A surface that mixes charged and nonpolar groups poses an awkward problem: a binder must cover the greasy parts without stripping water from charges it cannot pair. The HTH hxlR-type domain-containing protein from Archaea offers such a site, spread over helices and loops, and the binder here is a nanobody of 117 residues. All structures and binding changes described are computed from modelled interfaces, and none is measured.

The target sequence is: MVPHSHGNGVCNCPIETSMVHIGRKWSINILRDLFSGRKRFKDFLDANPKLSTKMLSARLKELERDRFIEKKVVSTTPLIAEYGLTQKGRALDRILYELSVFSINHCCDEVGRLTPAQKEKALSEVREMLGL

The starting nanobody is: QVQLQESGGGLVQPGGSLRLSCAASGSIFFLSNVGWYRQAPGKQREPVAISISDGSTNYAEPVKGRFTISRDNAQNKVYLQMNSLKPEDTAVYYCWLLSQFRPKRSWGQGTQVTVSS

This is the structural model for those sequences.
Amino acid sequence: MVPHSHGNGVCNCPIETSMVHIGRKWSINILRDLFSGRKRFKDFLDANPKLSTKMLSARLKELERDRFIEKKVVSTTPLIAEYGLTQKGRALDRILYELSVFSINHCCDEVGRLTPAQKEKALSEVREMLGL
Amino acid sequence: QVQLQESGGGLVQPGGSLRLSCAASGSIFFLSNVGWYRQAPGKQREPVAISISDGSTNYAEPVKGRFTISRDNAQNKVYLQMNSLKPEDTAVYYCWLLSQFRPKRSWGQGTQVTVSS
Repeated sequence: MVPHSHGNGVCNCPIETSMVHIGRKWSINILRDLFSGRKRFKDFLDANPKLSTKMLSARLKELERDRFIEKKVVSTTPLIAEYGLTQKGRALDRILYELSVFSINHCCDEVGRLTPAQKEKALSEVREMLGL
Repeated sequence: QVQLQESGGGLVQPGGSLRLSCAASGSIFFLSNVGWYRQAPGKQREPVAISISDGSTNYAEPVKGRFTISRDNAQNKVYLQMNSLKPEDTAVYYCWLLSQFRPKRSWGQGTQVTVSS
């Protein structure tokens, strides 16, 4: 029986362990949005029209608890909070890039309709967003 | 930067129809949410319709059943078919695009729609 890691310090499969943190619905979308320069609660809702406020709040708390993101109060009059990637969160940059490479080349319904130039432009924009 | 250009606005009688068009350049359109906002005189911009990159759509309550958004990813265009127009639909209509890779929406210059008898 393969042990399931729940914060016991046991890490059985590095891929599975990574997916515990980033594989929950909306988690990777919020991380992507932070790389794109979105920082405020309303920015995440705006970028993700199907995302509820309840779900966003839960995912932000989980990502903060797991130290992928941090919350910073940037004004108290009015109260304004911003989210940012930690060093741990920023370490996901190459993972997001390779997911994008895979999907643009193999998974998008319009892959066969894209020119090589359009594919390269999409990947260039992803690299720019990620700081690569 | 994304460049957006609206067209198709004009003067129309109540009950009439118009089709707005918006051409986008400088972005990977199929990865973007695109849509329409409008601004009536003396009011704030308000949402009208959105075409989400996953193919789904959503509409503001005042326009449901009367307006239809559609998109052409091959030509980088978004359309708004406006039927059963009412005087309260009078506004400047703005096309917008939100890339998954950029923090803020890009906006067009707007096209005037006037509904009056």

Numbering runs sequentially along each chain and follows no antibody scheme. At the outset, the binder's CDR1 loop lies against target L114, K121 and A122, while CDR2 meets target P49 and K50. CDR3 reaches from target R32, R38 and D46 to the helix bearing E125, V126 and M129. Each variant is compared with its parent, the best design so far, and its mutations carry forward only if it improves on that parent.

It is through L31->Y and P103->Y that the binder is first modified, and its predicted affinity holds steady. In CDR1, L31 only grazes target A122, whereas tyrosine rests against both A122 and I104. In CDR3, Y103 keeps the proline's contact with target G37 and adds R38. Meanwhile binder R102 comes close to the similarly charged target K121, which may offset the added packing. The parent stays.

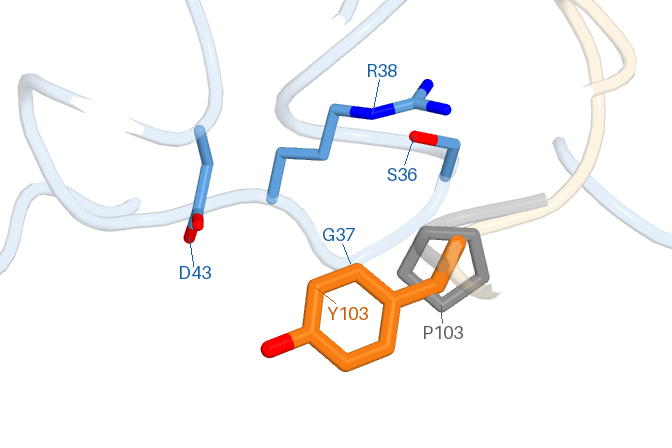
P103->Y is shown beside target G37 and R38, with the old side chain gray, the new one orange and target residues blue. The close-ups each come from a single predicted structure, whose polar contacts are dashed; the discussion ignores those that don't recur across predictions.

What the I28->R, F30->Y variant does to predicted binding is reduce it. Arginine at this CDR1 position forms a salt bridge with target E125, but gives up the isoleucine's contact with A122 and remains against the positive K121. Y30 meets target V111 where the phenylalanine met L114. The new ion pair may not repay the disturbed nonpolar contacts, though either mutation could be responsible.

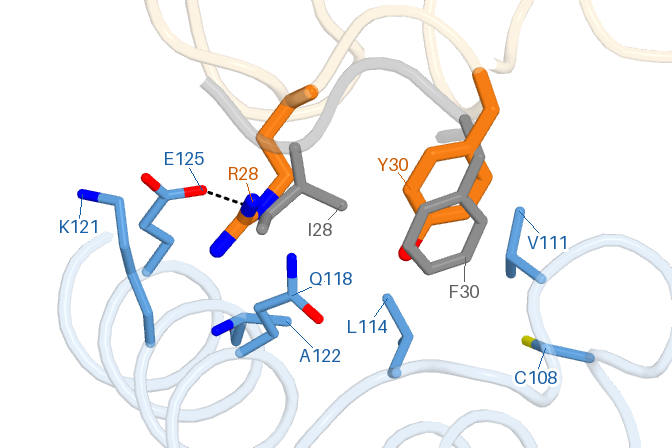
I28->R and F30->Y are shown with target V111, L114, K121, A122 and E125.

Consider D54->I with F101->Y. The pair hurts binding in the model. Isoleucine removes a CDR2 salt bridge to target K50 and offers only a glancing touch on V111. In CDR3, Y101 still lies on target V126 and M129 but loses the phenylalanine's contact with E125. The missing charge pair is a plausible cost, although the added hydroxyl may also matter.

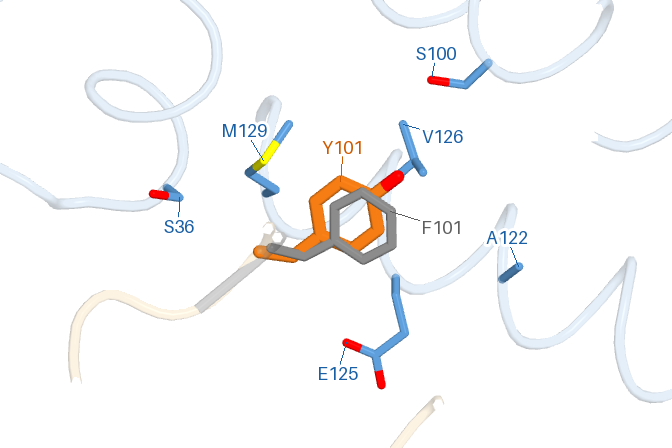
F101->Y is shown with target E125, V126 and M129.

If the binder undergoes F101->L and R102->S, its complex is expected to form about as readily as before. Leucine covers target E125, V126 and M129 just as phenylalanine does, so an aromatic ring seems unnecessary. Serine loses the arginine's salt bridge to target E128 but preserves the backbone hydrogen bond to R38, suggesting that this salt bridge is dispensable. Neither mutation is kept.

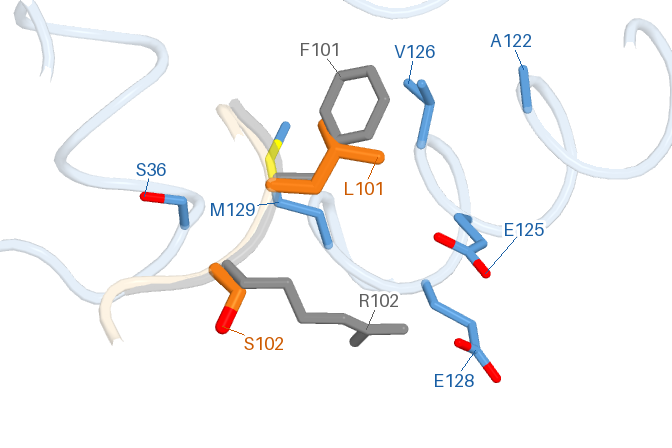
F101->L and R102->S are shown with target E125, V126, E128 and M129.

Predicted binding, given N33->D and S56->G, drops. N33 in CDR1 brushes target A47 and P49, and S56 in CDR2 hydrogen-bonds to target K50; neither replacement holds a lasting contact. Glycine has no hydroxyl to offer the lysine and may loosen the loop, while the aspartate brings a charge with no partner on the target.

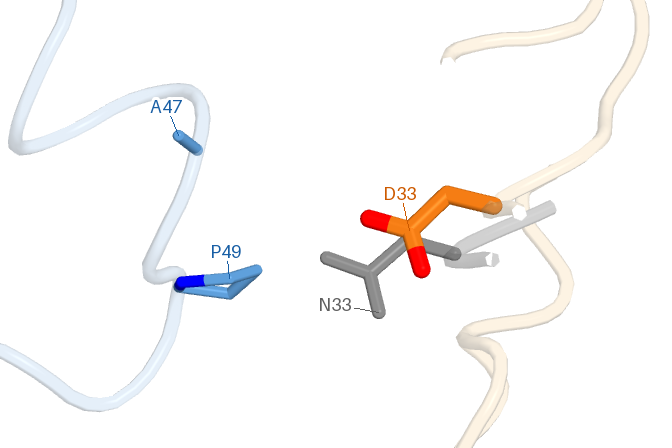
N33->D is shown with target A47 and P49.

Through N33->I and S56->E the same positions are modified again, and computed affinity is essentially unchanged. Isoleucine settles against target A47 and P49, and glutamate replaces the serine's hydrogen bond to K50 with a salt bridge. Both suit their neighbors chemically, and the contacts do not explain the absence of a gain. The starting design remains the parent.

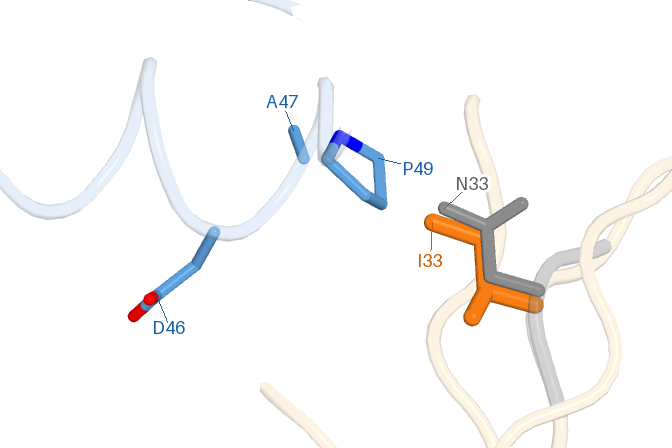
N33->I is shown with target D46, A47 and P49.

What I28->L with R102->Y does to modelled binding is essentially nothing. Leucine retains the isoleucine's contacts with target K121 and A122 and extends to E125. Tyrosine trades the salt bridge with target E128 for a hydrogen bond to E125, while the backbone bond to R38 survives. Binder position 102 again appears to tolerate a very different side chain.

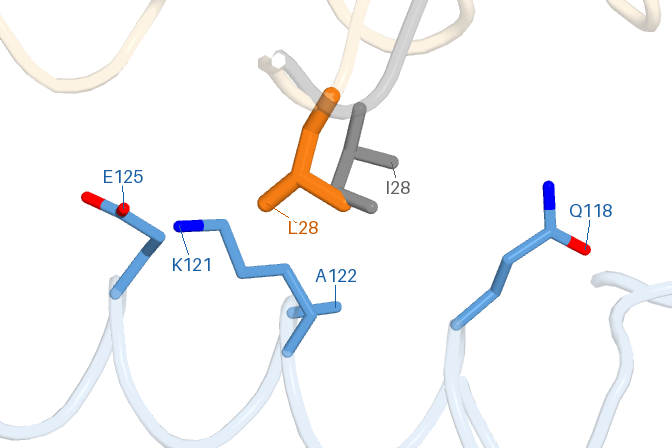
I28->L is shown with target K121, A122 and E125.

Take next F30->I and L98->R. Together they weaken predicted binding. I30 keeps the contact with target L114 and adds E110. In CDR3, L98 simply leans on target D46, whereas arginine forms a salt bridge with it and hydrogen-bonds to its backbone. But the arginine also approaches target R38, and binder S99 loses its backbone bond to that residue. Pairing with one charge may thus bring repulsion from its neighbor.

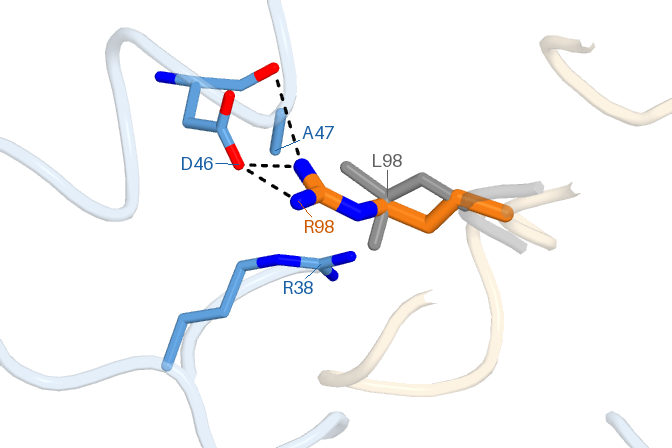
L98->R is shown with target R38, D46 and A47.

If CDR2 receives I52->W and S56->Y, the complex is predicted to form less readily. Tryptophan sits on target P49 as isoleucine did, and tyrosine lies along K50 in place of the serine's hydrogen bond. Binder D54 loses its salt bridge to that lysine, although binder R102 gains one to target E125. The large rings probably disrupt the polar contacts around the lysine.

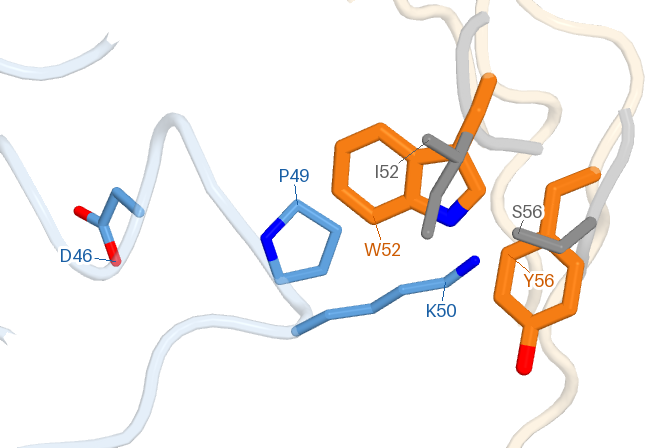
I52->W and S56->Y are shown with target P49 and K50.

Computed binding, given Q100->L and F101->L, rises. In CDR3, Q100 lies against target R32; leucine keeps that contact, reaches A47 and makes a backbone hydrogen bond to R38. L101 preserves the contacts with target E125, V126 and M129, and binder F30 now meets target I104. Because F101->L was earlier part of a neutral pair, Q100->L is the likelier source of the gain, perhaps because leucine is cheaper to bury than an amide. This variant becomes the parent.

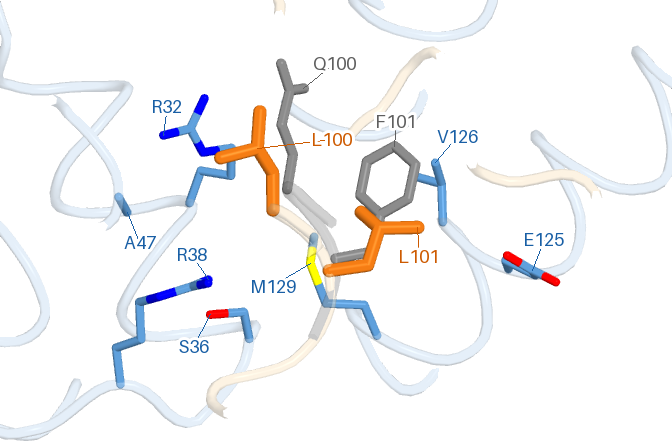
Q100->L and F101->L are shown with target R32, R38, A47, V126 and M129.

It is through S27->Y and L101->W that this parent is modified, and predicted affinity falls sharply. Y27 in CDR1 reaches target Q118 and K121, where serine had no stable contact. Tryptophan retains target V126 and M129 but leaves E125 and meets R32. The indole may be too large for the space that leucine fills, though the tyrosine's effect cannot be separated.

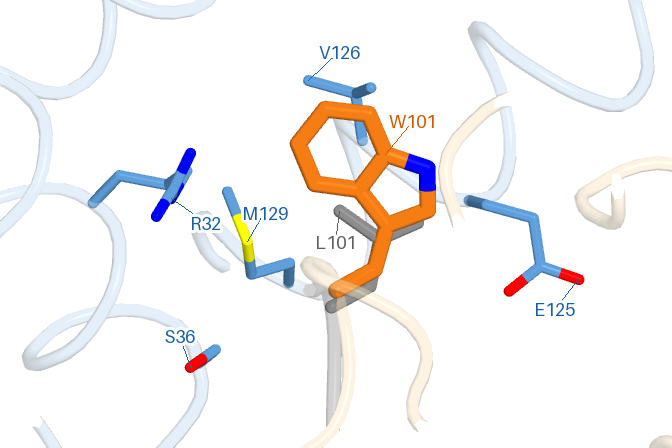
L101->W is shown with target R32, E125, V126 and M129.

What the L98->I, L101->V variant does to predicted binding is next to nothing. Isoleucine rests on target D46 as leucine did. The shorter valine keeps target M129 but lets go of E125 and V126. Binder L100 also loses its backbone bond to target R38, while binder R105 gains a salt bridge to target D46, possibly in compensation. The parent is retained.

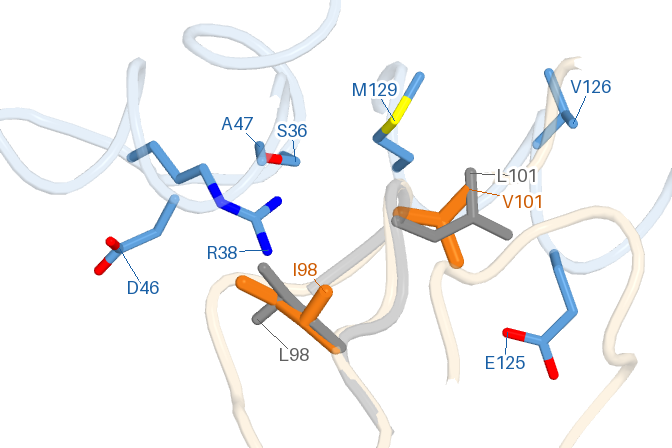
L98->I and L101->V are shown with target D46, V126 and M129.

Consider now L100->K with L101->Q. This pair greatly weakens modelled binding. Lysine keeps the backbone bond to target R38 but loses A47 and sets a positive charge beside R32. Glutamine holds only M129 of the leucine's target partners. In CDR1, F30 leaves target I104 and N33 loses a hydrogen bond to the backbone of target A47. Repulsion and the loss of nonpolar surface probably both contribute.

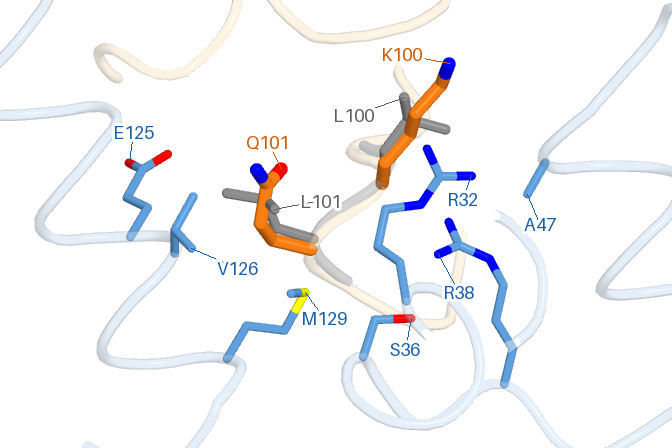
L100->K and L101->Q are shown with target R32, R38, A47 and M129.

If the binder undergoes D54->T and L100->V, the complex is expected to form far less readily. Threonine forfeits the salt bridge with target K50 and finds no other partner. Valine maintains the contact with target R32 and the backbone bond to R38, but falls short of A47. The loss may therefore combine a missing charge in CDR2 with insufficient reach in CDR3.

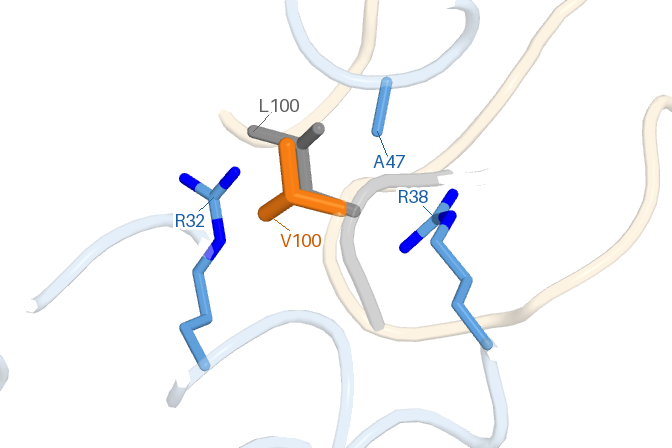
L100->V is shown with target R32, R38 and A47.

Predicted binding, given L31->M and S56->D, improves. L31 only skims target A122 and V126, whereas the longer, flexible methionine fits against them. Aspartate turns the serine's hydrogen bond with target K50 into a salt bridge, joining binder D54 at that lysine. Either mutation may supply the gain, and the earlier neutral variant containing E56 cautions against crediting charge alone. Both pass into the new parent.

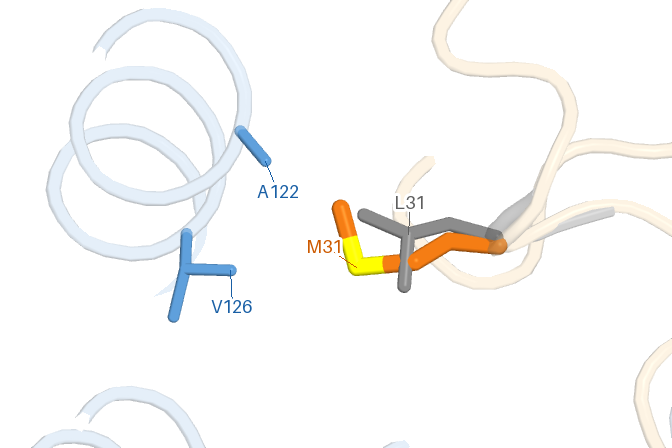
L31->M is shown with target A122 and V126.

Through I28->F and F29->I the binder's CDR1 is modified, and computed affinity rises. In the parent, I28 touches target A122 and E125; phenylalanine spreads over these and also Q118 and K121, although binder M31 slips off target V126. Position 29 makes no persistent target contact before or after. Broader coverage of the helix is the likely benefit, but an indirect effect of I29 on the loop remains possible. Both mutations are carried forward.

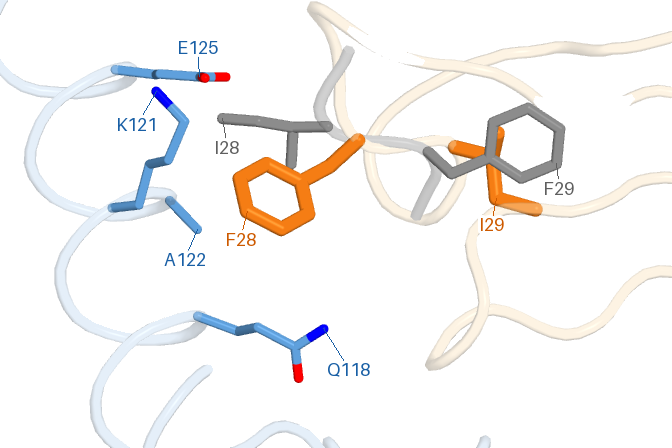
I28->F and F29->I are shown with target Q118, K121, A122 and E125.

What D54->E with L101->V does to predicted binding is lower it. Glutamate conserves the charge yet loses the salt bridge to target K50. Valine again retains only target M129, and binder R102 loses its backbone bond to target R38. Since V101 was tolerated in an earlier pair, suspicion falls on E54, whose extra methylene may misplace the carboxylate.

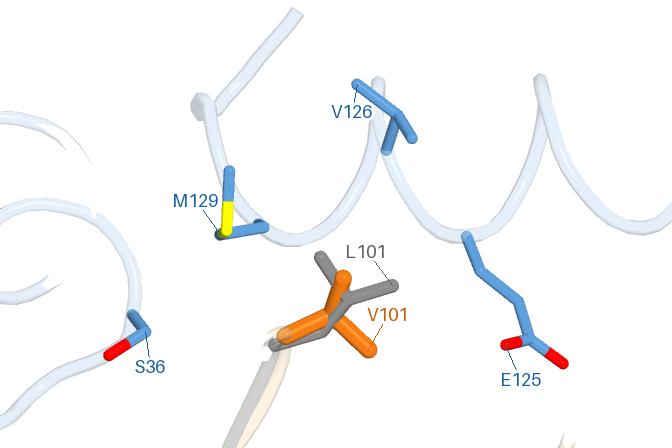
L101->V is shown with target E125, V126 and M129.

Take D54->Y together with L98->D. They impair binding in the model. Tyrosine abandons the salt bridge to target K50 without gaining a stable contact. Where leucine rested on target D46, aspartate makes only faint contact with D46 and R38, and binder L100 loses its backbone bond to the latter. An acid beside an acid seems a poor match, though the lost salt bridge could also account for the decline.

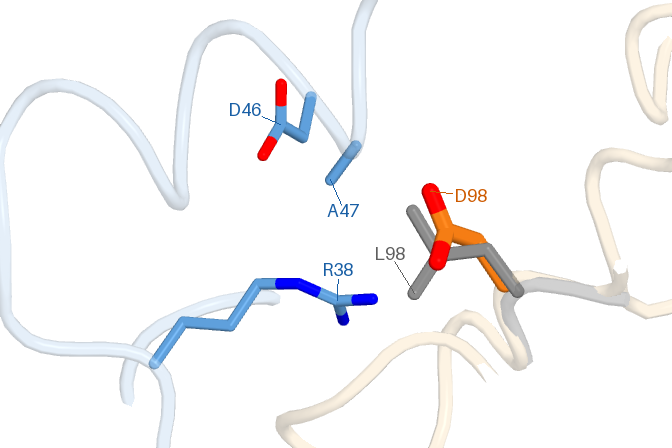
L98->D is shown with target R38, D46 and A47.

The best design overall carries I28->F, F29->I, L31->M, S56->D, Q100->L and F101->L, and is predicted to bind far better than the starting nanobody, through a confidently modelled interface.

Its sequence is: QVQLQESGGGLVQPGGSLRLSCAASGSFIFMSNVGWYRQAPGKQREPVAISISDGDTNYAEPVKGRFTISRDNAQNKVYLQMNSLKPEDTAVYYCWLLSLLRPKRSWGQGTQVTVSS

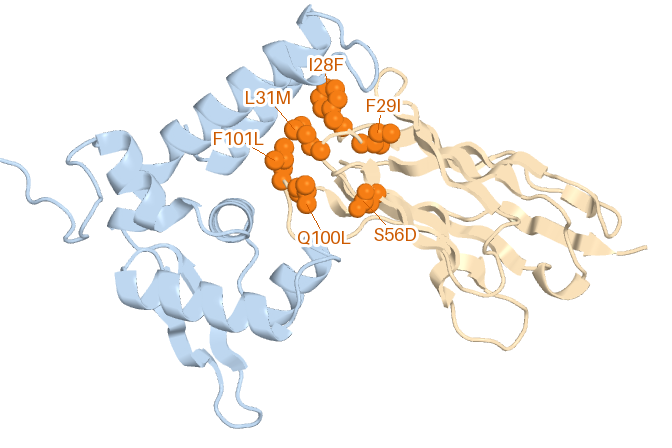
The final complex is shown with the target pale blue, the binder pale orange and the side chains that differ from the start as orange spheres.

For this target, the predictions favor nonpolar side chains against the helices and short acids beside its K50. In CDR1, that means F28 across the target helix from Q118 to E125, with F30 and M31 gathered near target A122. In CDR2, I52 rests on target P49 while D54 and D56 pair with the lysine. Every variant that loses the D54 salt bridge fares worse, although none tests that loss alone.

In CDR3, the predictions favor leucine or isoleucine at 98, leucine at 100, and a moderately sized nonpolar residue at 101 facing target M129. The loop's backbone bonds to target R38, and the side chain at binder position 102 can vary. Since all mutations come in pairs, the warnings are inferences: the model disfavors positive charge beside target R32 or R38, an acid at binder position 98, tryptophan or a polar group at 101, and large rings in CDR2. A new salt bridge appears to be a poor bargain when it displaces packing or backbone hydrogen bonds already in place.